# Nanobody designs against an EF-Tu/IF-2/RF-3 family GTPase

The target is an EF-Tu/IF-2/RF-3 family GTPase from Pseudoalteromonas.

Target sequence: KVWEDKIVELAEALDSYIPEPERDIDKPFIMPIEDVFSIQGRGTVVTGRVEAGIINVNDEVEIVGIKETTKTTCTGVEMFRKLLDEGRAGENIGALLRGTKRDEVERGQVLAAPGTITPHTKFEAE

Starting nanobody, numbered sequentially along the chain: DVQLQESGGGLVQAGGSLRLSCAASGSLSGFGTMGWWRQAPGKEREFVARIRLFGVIELADSVKGRFTISIDSAENTLALQMNRLKPEDTAVYYCFARDGGDYWGQGTQVTVSS

This is the structural model for those sequences.
Amino acid sequence: KVWEDKIVELAEALDSYIPEPERDIDKPFIMPIEDVFSIQGRGTVVTGRVEAGIINVNDEVEIVGIKETTKTTCTGVEMFRKLLDEGRAGENIGALLRGTKRDEVERGQVLAAPGTITPHTKFEAE
Amino acid sequence: DVQLQESGGGLVQAGGSLRLSCAASGSLSGFGTMGWWRQAPGKEREFVARIRLFGVIELADSVKGRFTISIDSAENTLALQMNRLKPEDTAVYYCFARDGGDYWGQGTQVTVSS
């Protein structure tokens, strides 16, 4: 009986003593790109699971990795066949990108908030 | 993990119609693409129809005007309405979905008699 109370107190102390880690949603937006397709007259869609942060419609984002970093604007977010105002960490979404051609984006690149990912100064095939 | 189950296949005379359904056991929120592919004996699996995000519908040239693809997200079902069927439409039809990885159903046989 007393030891059960001690166990509860320890669990509560562990919760209050251990600092809460930064939540993924509070970090800068990052989404690895898993698929890419184009919509004639509307732009290029990239899909993926949002790993960190939030992307909102009208956000400026960077396409990072493999090629030189480029900037674009997210003009739409969709999940589960619903238009969204935002895509949050943990969600699988599609992001519609303004003015980006299909051949300018590929699987393996990362969509990120500007300035979040800095490519190495020596980006080589080693 | 997502499982896909097709239904609605069968034997039909040329000129007839069939409606295929595909039930998904998981959430559709993770998919960027759902669709139908088919494989006739001795041939490679070929694209038939798909729905992508933002309302994009794509159909193979061989089925345009005859097949219609639709989705009911409330029921987690994907449908393929097949009209004016031809003997060359005979195949096993597979439901397909993609969310970063590819998921396939086990297939349903469609046989069109002349």

Every structure and every effect on binding described here is computed, and none is measured.

## 1. R98H

The model says R98H leaves the interface about as strong as in the starting design, our first reference. In the binder's CDR3, R98 forms a salt bridge with target D35, whereas histidine makes no lasting contact. The bridge appears dispensable in this setting, but removing it gains nothing, so R98 stays.

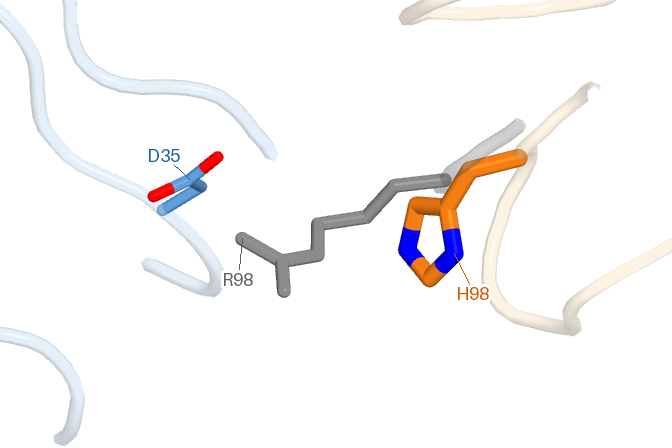
R98H beside target D35, with the old side chain in gray, the new one in orange and target residues in blue. Here and below, any dashes link polar atoms that lie close in one sampled model; only those that persist from model to model count as bonds in the text.

## 2. R98K

The R98K mutant is predicted to keep the affinity of the reference. Lysine preserves the positive charge and rests against target D35 without forming the salt bridge. This again suggests that little depends on that bridge so far, and the reference is unchanged.

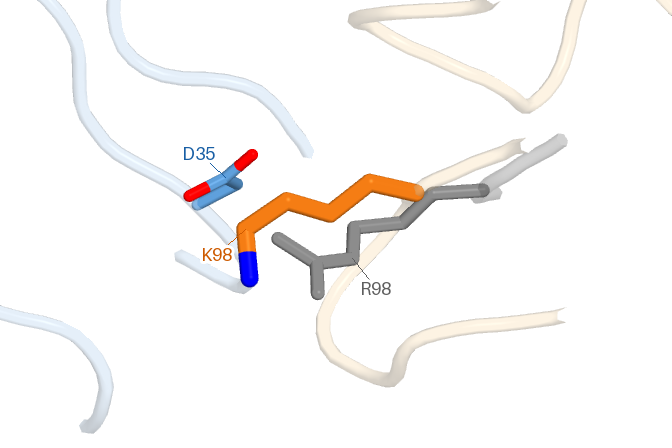
R98K with target D35.

## 3. S29L

For S29L, predicted affinity improves over the reference. The CDR1 serine touches target M79 and F80, while leucine concentrates on F80. Binder R52 also gains a backbone hydrogen bond to target R81. A nonpolar side chain plausibly suits the F80 ring better than a small hydroxyl does. S29L is carried forward.

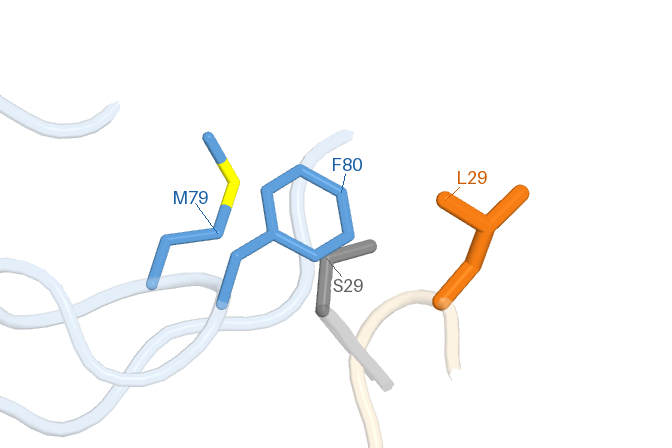
S29L with target M79 and F80.

## 4. F54V

Swap in F54V and the nanobody is expected to be a much weaker binder. In CDR2, F54 lies against target I39, V45, G76, V77, E78, L83, G94 and L96, and makes a backbone hydrogen bond to E78. With valine, the model finds no reliable way to place the binder. The short, branched side chain probably cannot fill this largely nonpolar pocket among the target's strands. F54 stays.

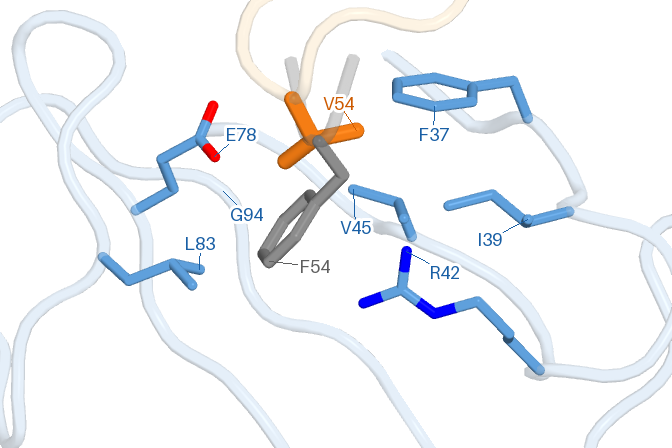
F54V laid onto the earlier design's pose, with target F37, I39, R42, V45, E78, L83 and G94.

## 5. L53P and D99R

The model says L53P with D99R strengthens the interface. In CDR2, L53 touches target E78 and R81, whereas proline meets target F37. In CDR3, D99 hydrogen-bonds to target N92, which arginine simply leans against. Binder G32 gains a backbone hydrogen bond to target R81, and binder F54 reaches target A95.

Proline may stiffen the loop next to F54 while offering F37 a nonpolar ring, although the two mutations' effects cannot be separated. Both enter the reference.

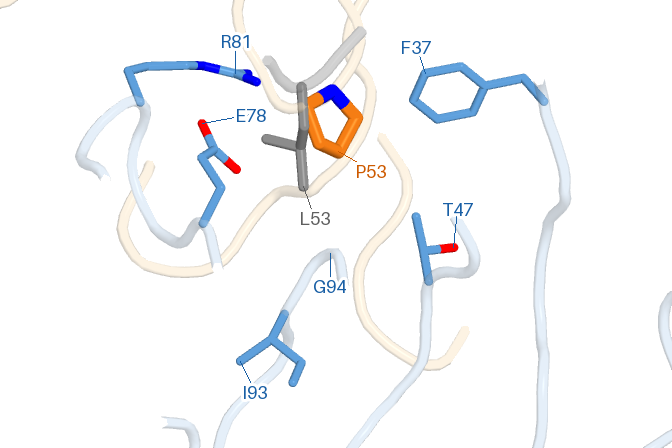
L53P with target F37, T47, E78, R81, I93 and G94.

## 6. L29Y and V56Y

The L29Y, V56Y mutant is predicted to lose affinity. Tyrosine at binder position 29 trades target F80 for M79, while tyrosine at 56 in CDR2 touches the same target F37 and I39 as valine. Binder P53 reaches target G94, but binder G32 loses its bond to target R81. The extra bulk may disturb CDR1 for little return, and neither mutation is kept.

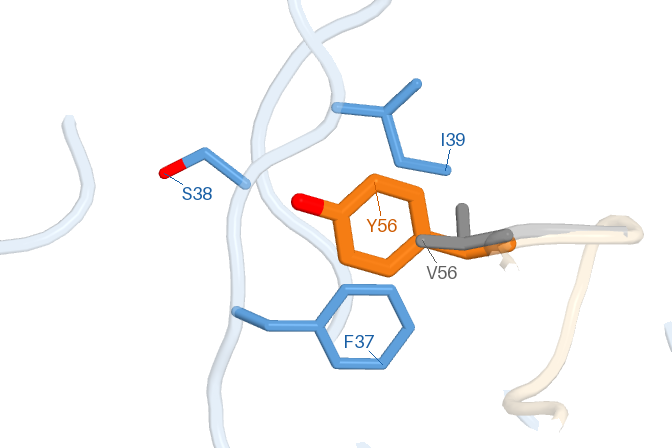
V56Y with target F37, S38 and I39.

## 7. M34L

With M34L, predicted affinity holds at about the reference level. Both methionine and leucine at this CDR1 position only graze target R81, so a similar nonpolar side chain seems to change little. Binder L29 picks up a contact with target R81 without evident benefit. The reference keeps M34.

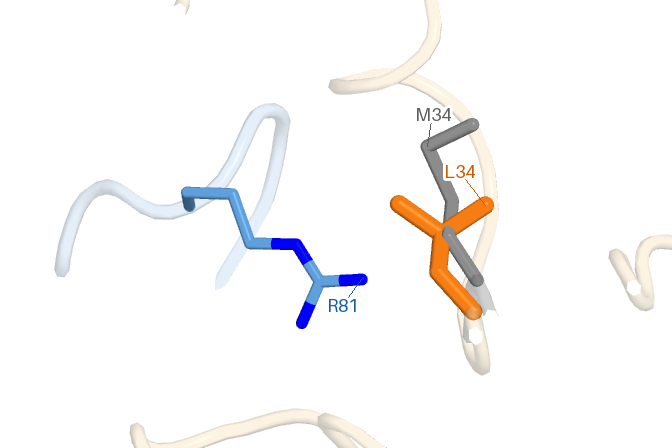
M34L with target R81.

## 8. R98H

Put R98H into the current reference and the result is a weaker predicted binder. Binder R98 bridges to target D35, though it also sits near the like charge of target R107. Histidine gives up the bridge and only brushes target E34.

The same mutation was neutral in mutant 1, before S29L, L53P and D99R. Its cost seems to depend on the surrounding loops, though the contacts do not show how. R98 stays.

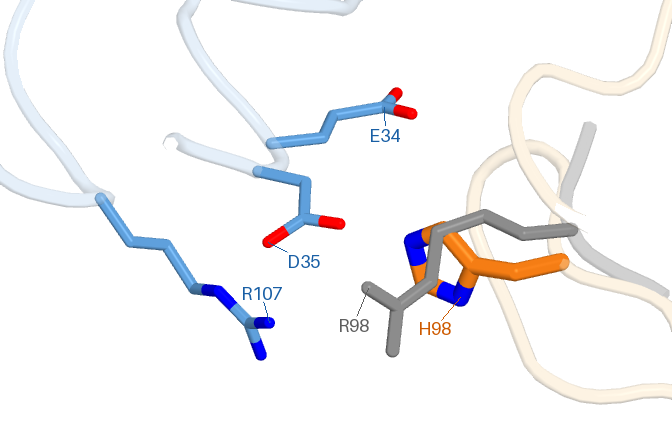
R98H with target E34, D35 and R107.

## 9. R52F

The model says R52F weakens the interface. In this reference, R52 of CDR2 both lies against target F37 and forms a salt bridge with target D35. Phenylalanine keeps only the F37 contact. The likely cost is the loss of a charge pair that this pose makes use of, and the mutation is dropped.

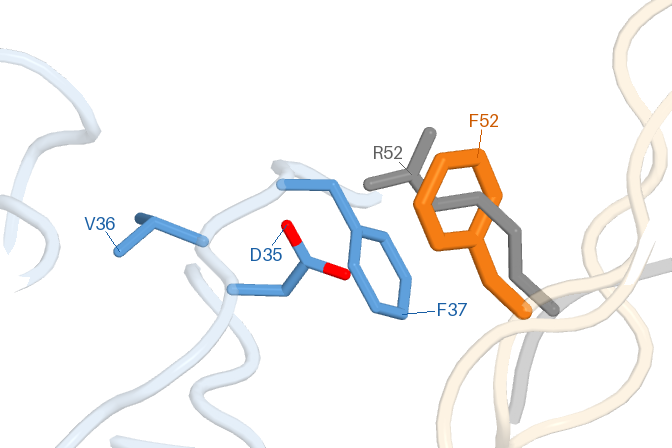
R52F with target D35, V36 and F37.

## 10. L29Y, G100L and G101A

The L29Y, G100L, G101A mutant is expected to roughly match the reference in affinity. In CDR3, L100 turns glycine's faint contacts into packing against target E34 and a backbone hydrogen bond to target R107. Binder A101 skims that arginine, where glycine had no stable contact. Binder T33 also gains a hydrogen bond to target D35.

However, Y29 leaves target F80 and only grazes target N92, and binder G32 loses its bond to target R81. Gains and losses may cancel, and the reference stands.

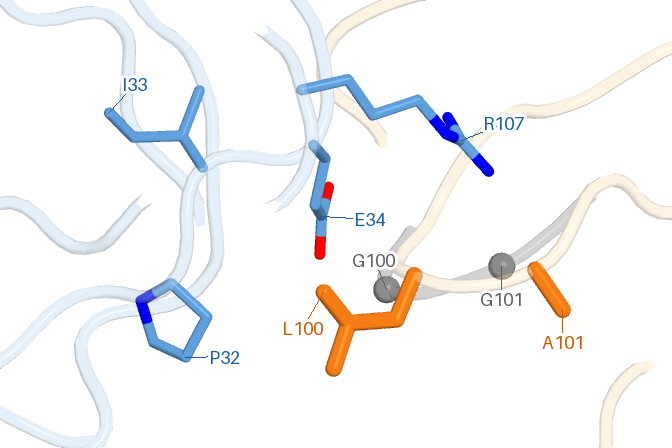
G100L and G101A, with the old binder laid onto the new pose, beside target P32, I33, E34 and R107.

## 11. L29G, G32N and R98Y

For L29G with G32N and R98Y, predicted affinity falls below the reference. Glycine at binder position 29 all but loses target F80. Asparagine at 32 in CDR1 touches target N92 in place of the backbone bond to target R81. Tyrosine at 98 exchanges the salt bridge to target D35 for packing and a hydrogen bond with target E34. The new contacts apparently do not repay these losses, and all three mutations are discarded.

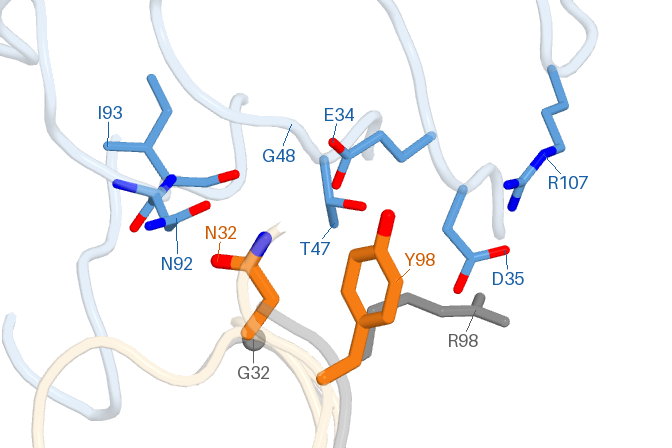
G32N and R98Y with target E34, D35, T47, G48, N92, I93 and R107.

## 12. L29D and V56T

Swap in L29D and V56T and the nanobody is predicted to bind more weakly. Binder D29 leaves target F80 for a salt bridge with target K82, while binder T56 keeps target F37 but loses I39. Binder F31 and M34 now reach target F80, but binder G32 loses its bond to target R81. Both mutations put polar groups where nonpolar ones met the target, which may outweigh the new bridge. Neither is kept.

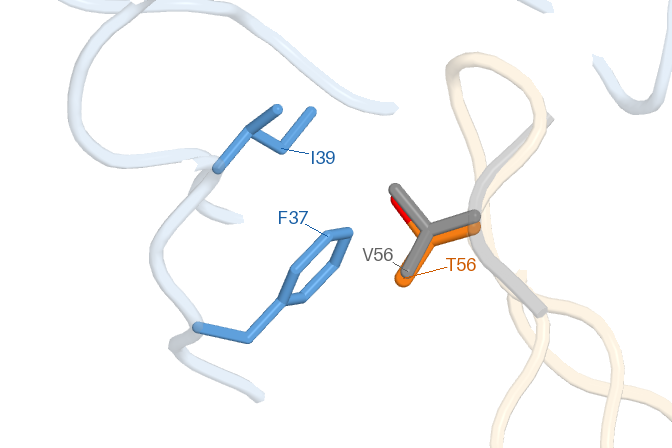
V56T with target F37 and I39.

## 13. L29F

The model says L29F weakens the interface. Phenylalanine loses leucine's hold on target F80 and finds no consistent partner, while binder V56 loses target F37. Tyrosine here also left F80 in mutants 6 and 10, which suggests that leucine's shape matters as well as its nonpolar character. L29 stays.

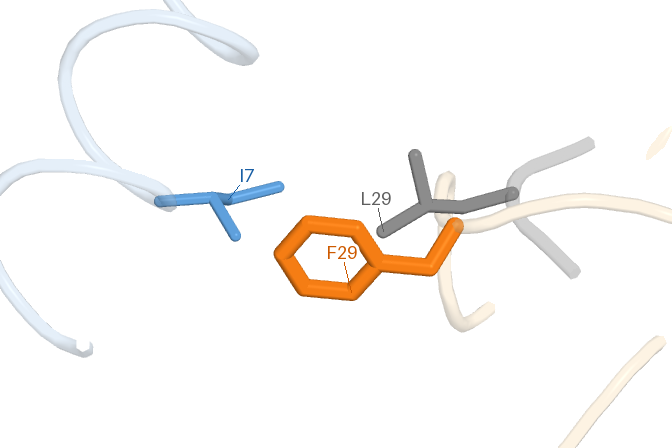
L29F, with the old binder laid onto the new pose, shown with target I7.

## 14. L29D, R52L and R98H

The L29D, R52L, R98H mutant is expected to lose affinity. Binder D29 makes only glancing contacts around target F80. Both binder salt bridges to target D35 disappear, although H98 hydrogen-bonds to it and L52 still touches target F37.

The pose shifts, and binder P53 reaches target I39 and V45. Binder F54 loses target I39 and A95, and the bond from binder G32 to target R81 breaks. No single mutation can be blamed, and the reference is unchanged.

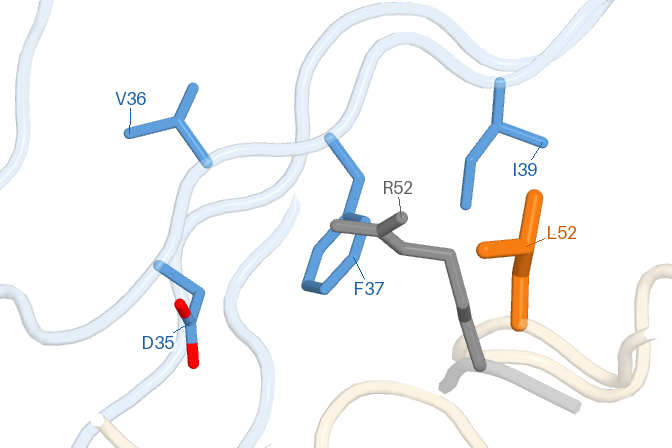
R52L with target D35, V36, F37 and I39.

## 15. G30R, G32W and R98H

For G30R with G32W and R98H, predicted affinity rises above the reference. In CDR1, R30 settles against target F80, which glycine only skimmed. Binder W32 keeps the backbone bond to target R81 and spreads its ring across target F37, T47, I93 and G94. Binder H98 replaces the salt bridge to target D35 with a hydrogen bond and also touches F37.

The binder moves to a new pose. Its I51 gains a backbone bond to target R81, its R52 loses the bridge to target D35, and its F54 loses target I39. Tryptophan covering strand surface that glycine could not reach is a plausible source of the gain, but it is not tested alone. All three mutations are carried forward.

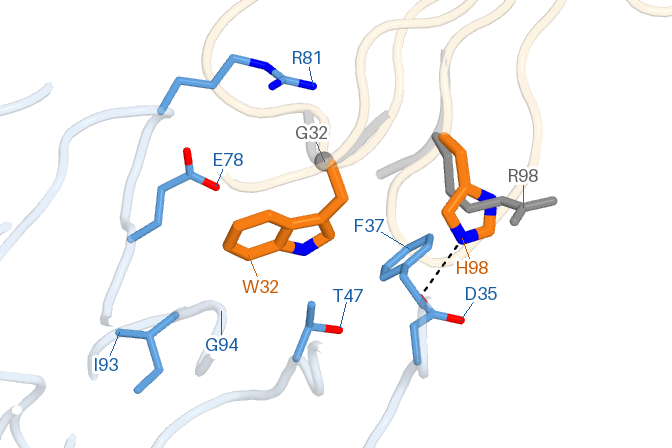
G32W and R98H, with the old binder laid onto the new pose, beside target D35, F37, T47, E78, R81, I93 and G94.

## 16. R52L

Swap in R52L and the nanobody becomes a stronger predicted binder. Leucine gives up arginine's hydrogen bond to the backbone of target S38 but keeps its own backbone bond to target R81. Binder T33 gains target F37, while binder I51 loses its bond to R81.

Unlike in mutants 9 and 14, the arginine has no salt bridge to lose. Without that partner, a nonpolar side chain may better suit the surface near target F37 and I39. R52L joins the reference.

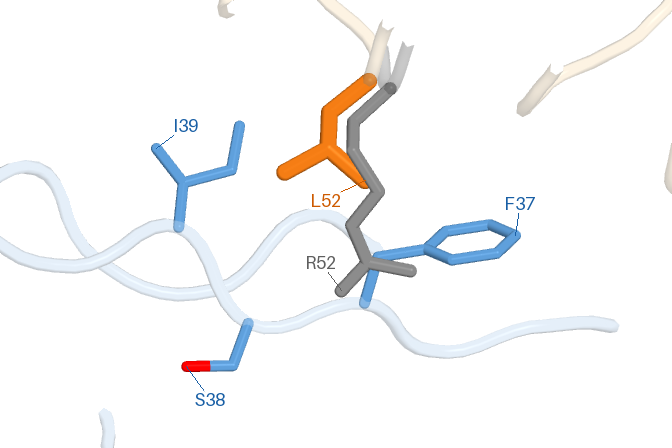
R52L with target F37, S38 and I39.

## 17. M34L and R99F

The model says M34L with R99F strengthens the interface. Binder R99 only brushes target D35, F80 and N92, whereas phenylalanine sits against N92. Binder L34 touches target R81 less than methionine does, and binder I51 regains its backbone bond there. Binder T33 and H98 lose target F37, and binder G100 loses a backbone bond to target D35.

These mixed changes do not clearly explain the gain. M34L was neutral in mutant 7, but in a different pose, so R99F cannot take sole credit. Both are kept.

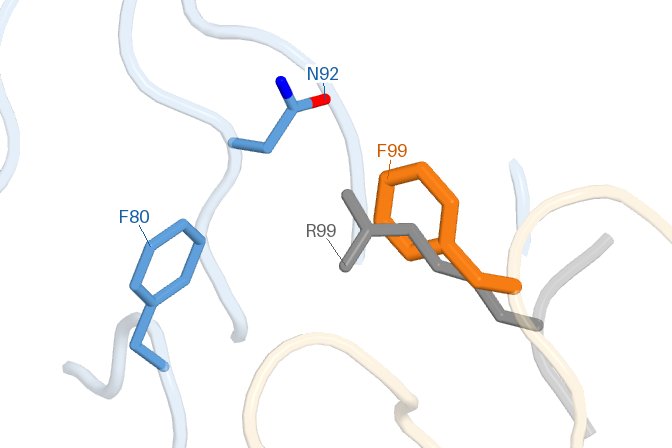
R99F with target F80 and N92.

## 18. F31W, I51M and G55L

The F31W, I51M, G55L mutant is predicted to lose affinity. Binder positions 31 in CDR1 and 51 in CDR2 keep their backbone bonds to target R81. Leucine at 55 reaches target L83, where glycine only grazed target E78 and R81. Binder F54 and G100 gain backbone bonds to target R42 and D35 respectively, and target F37 loses binder P53 but regains H98.

The contacts leave the decline unexplained, though replacing glycine could strain the CDR2 turn. None of the mutations is kept.

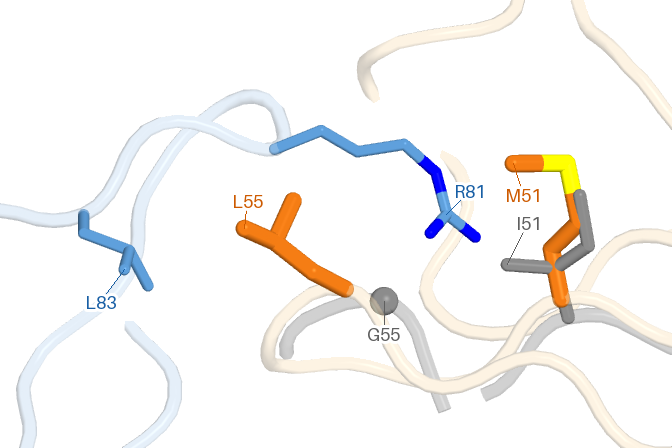
G55L and I51M with target R81 and L83.

## The final design and what the target favors

Mutant 17 is the best design, with a confidently modelled interface and far stronger predicted binding than the start. It carries S29L, G30R, G32W, M34L, L52 in place of R52, L53P, R98H and F99 in place of D99.

Final sequence: DVQLQESGGGLVQAGGSLRLSCAASGSLLRFWTLGWWRQAPGKEREFVARILPFGVIELADSVKGRFTISIDSAENTLALQMNRLKPEDTAVYYCFAHFGGDYWGQGTQVTVSS

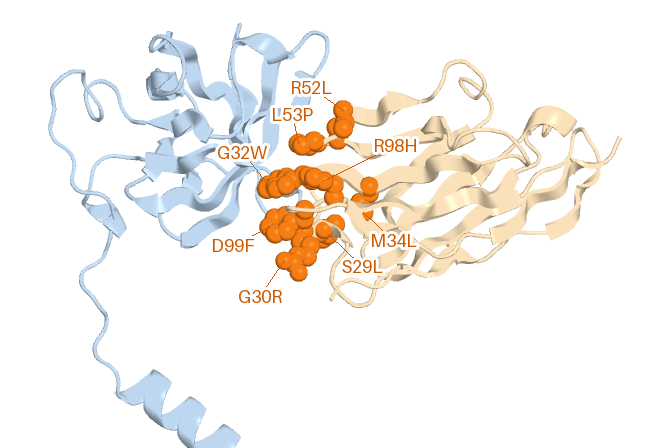
The final complex, with the target in pale blue, the binder in pale orange and side chains that differ from the start as orange spheres.

The predictions favor large nonpolar side chains against the target's strands. Binder F54 fills the pocket around target V45, L83, G94 and L96, and shrinking it to valine is the most damaging change tried. Next to it, binder W32, L52, P53 and V56 together cover target F37, I39, V45, T47 and I93, although the individual contributions of W32 and P53 remain untested.

At the target's loop, the predictions favor leucine at binder position 29 against F80, with R30 alongside. Target R81 takes backbone hydrogen bonds from binder residues 31, 32, 51 and 52, so loop shape probably matters as much as side-chain identity there. In CDR3, the best design offers H98 as a hydrogen-bond partner for target D35 and F99 as a ring against target N92.

The predictions argue against a small side chain at binder position 54, and no aromatic, acidic or glycine replacement for L29 appears in an improved design. Salt bridges to target D35 need judging pose by pose. Removing binder R52 is unfavorable while it bridges to D35, but leucine is favored once that bridge is gone.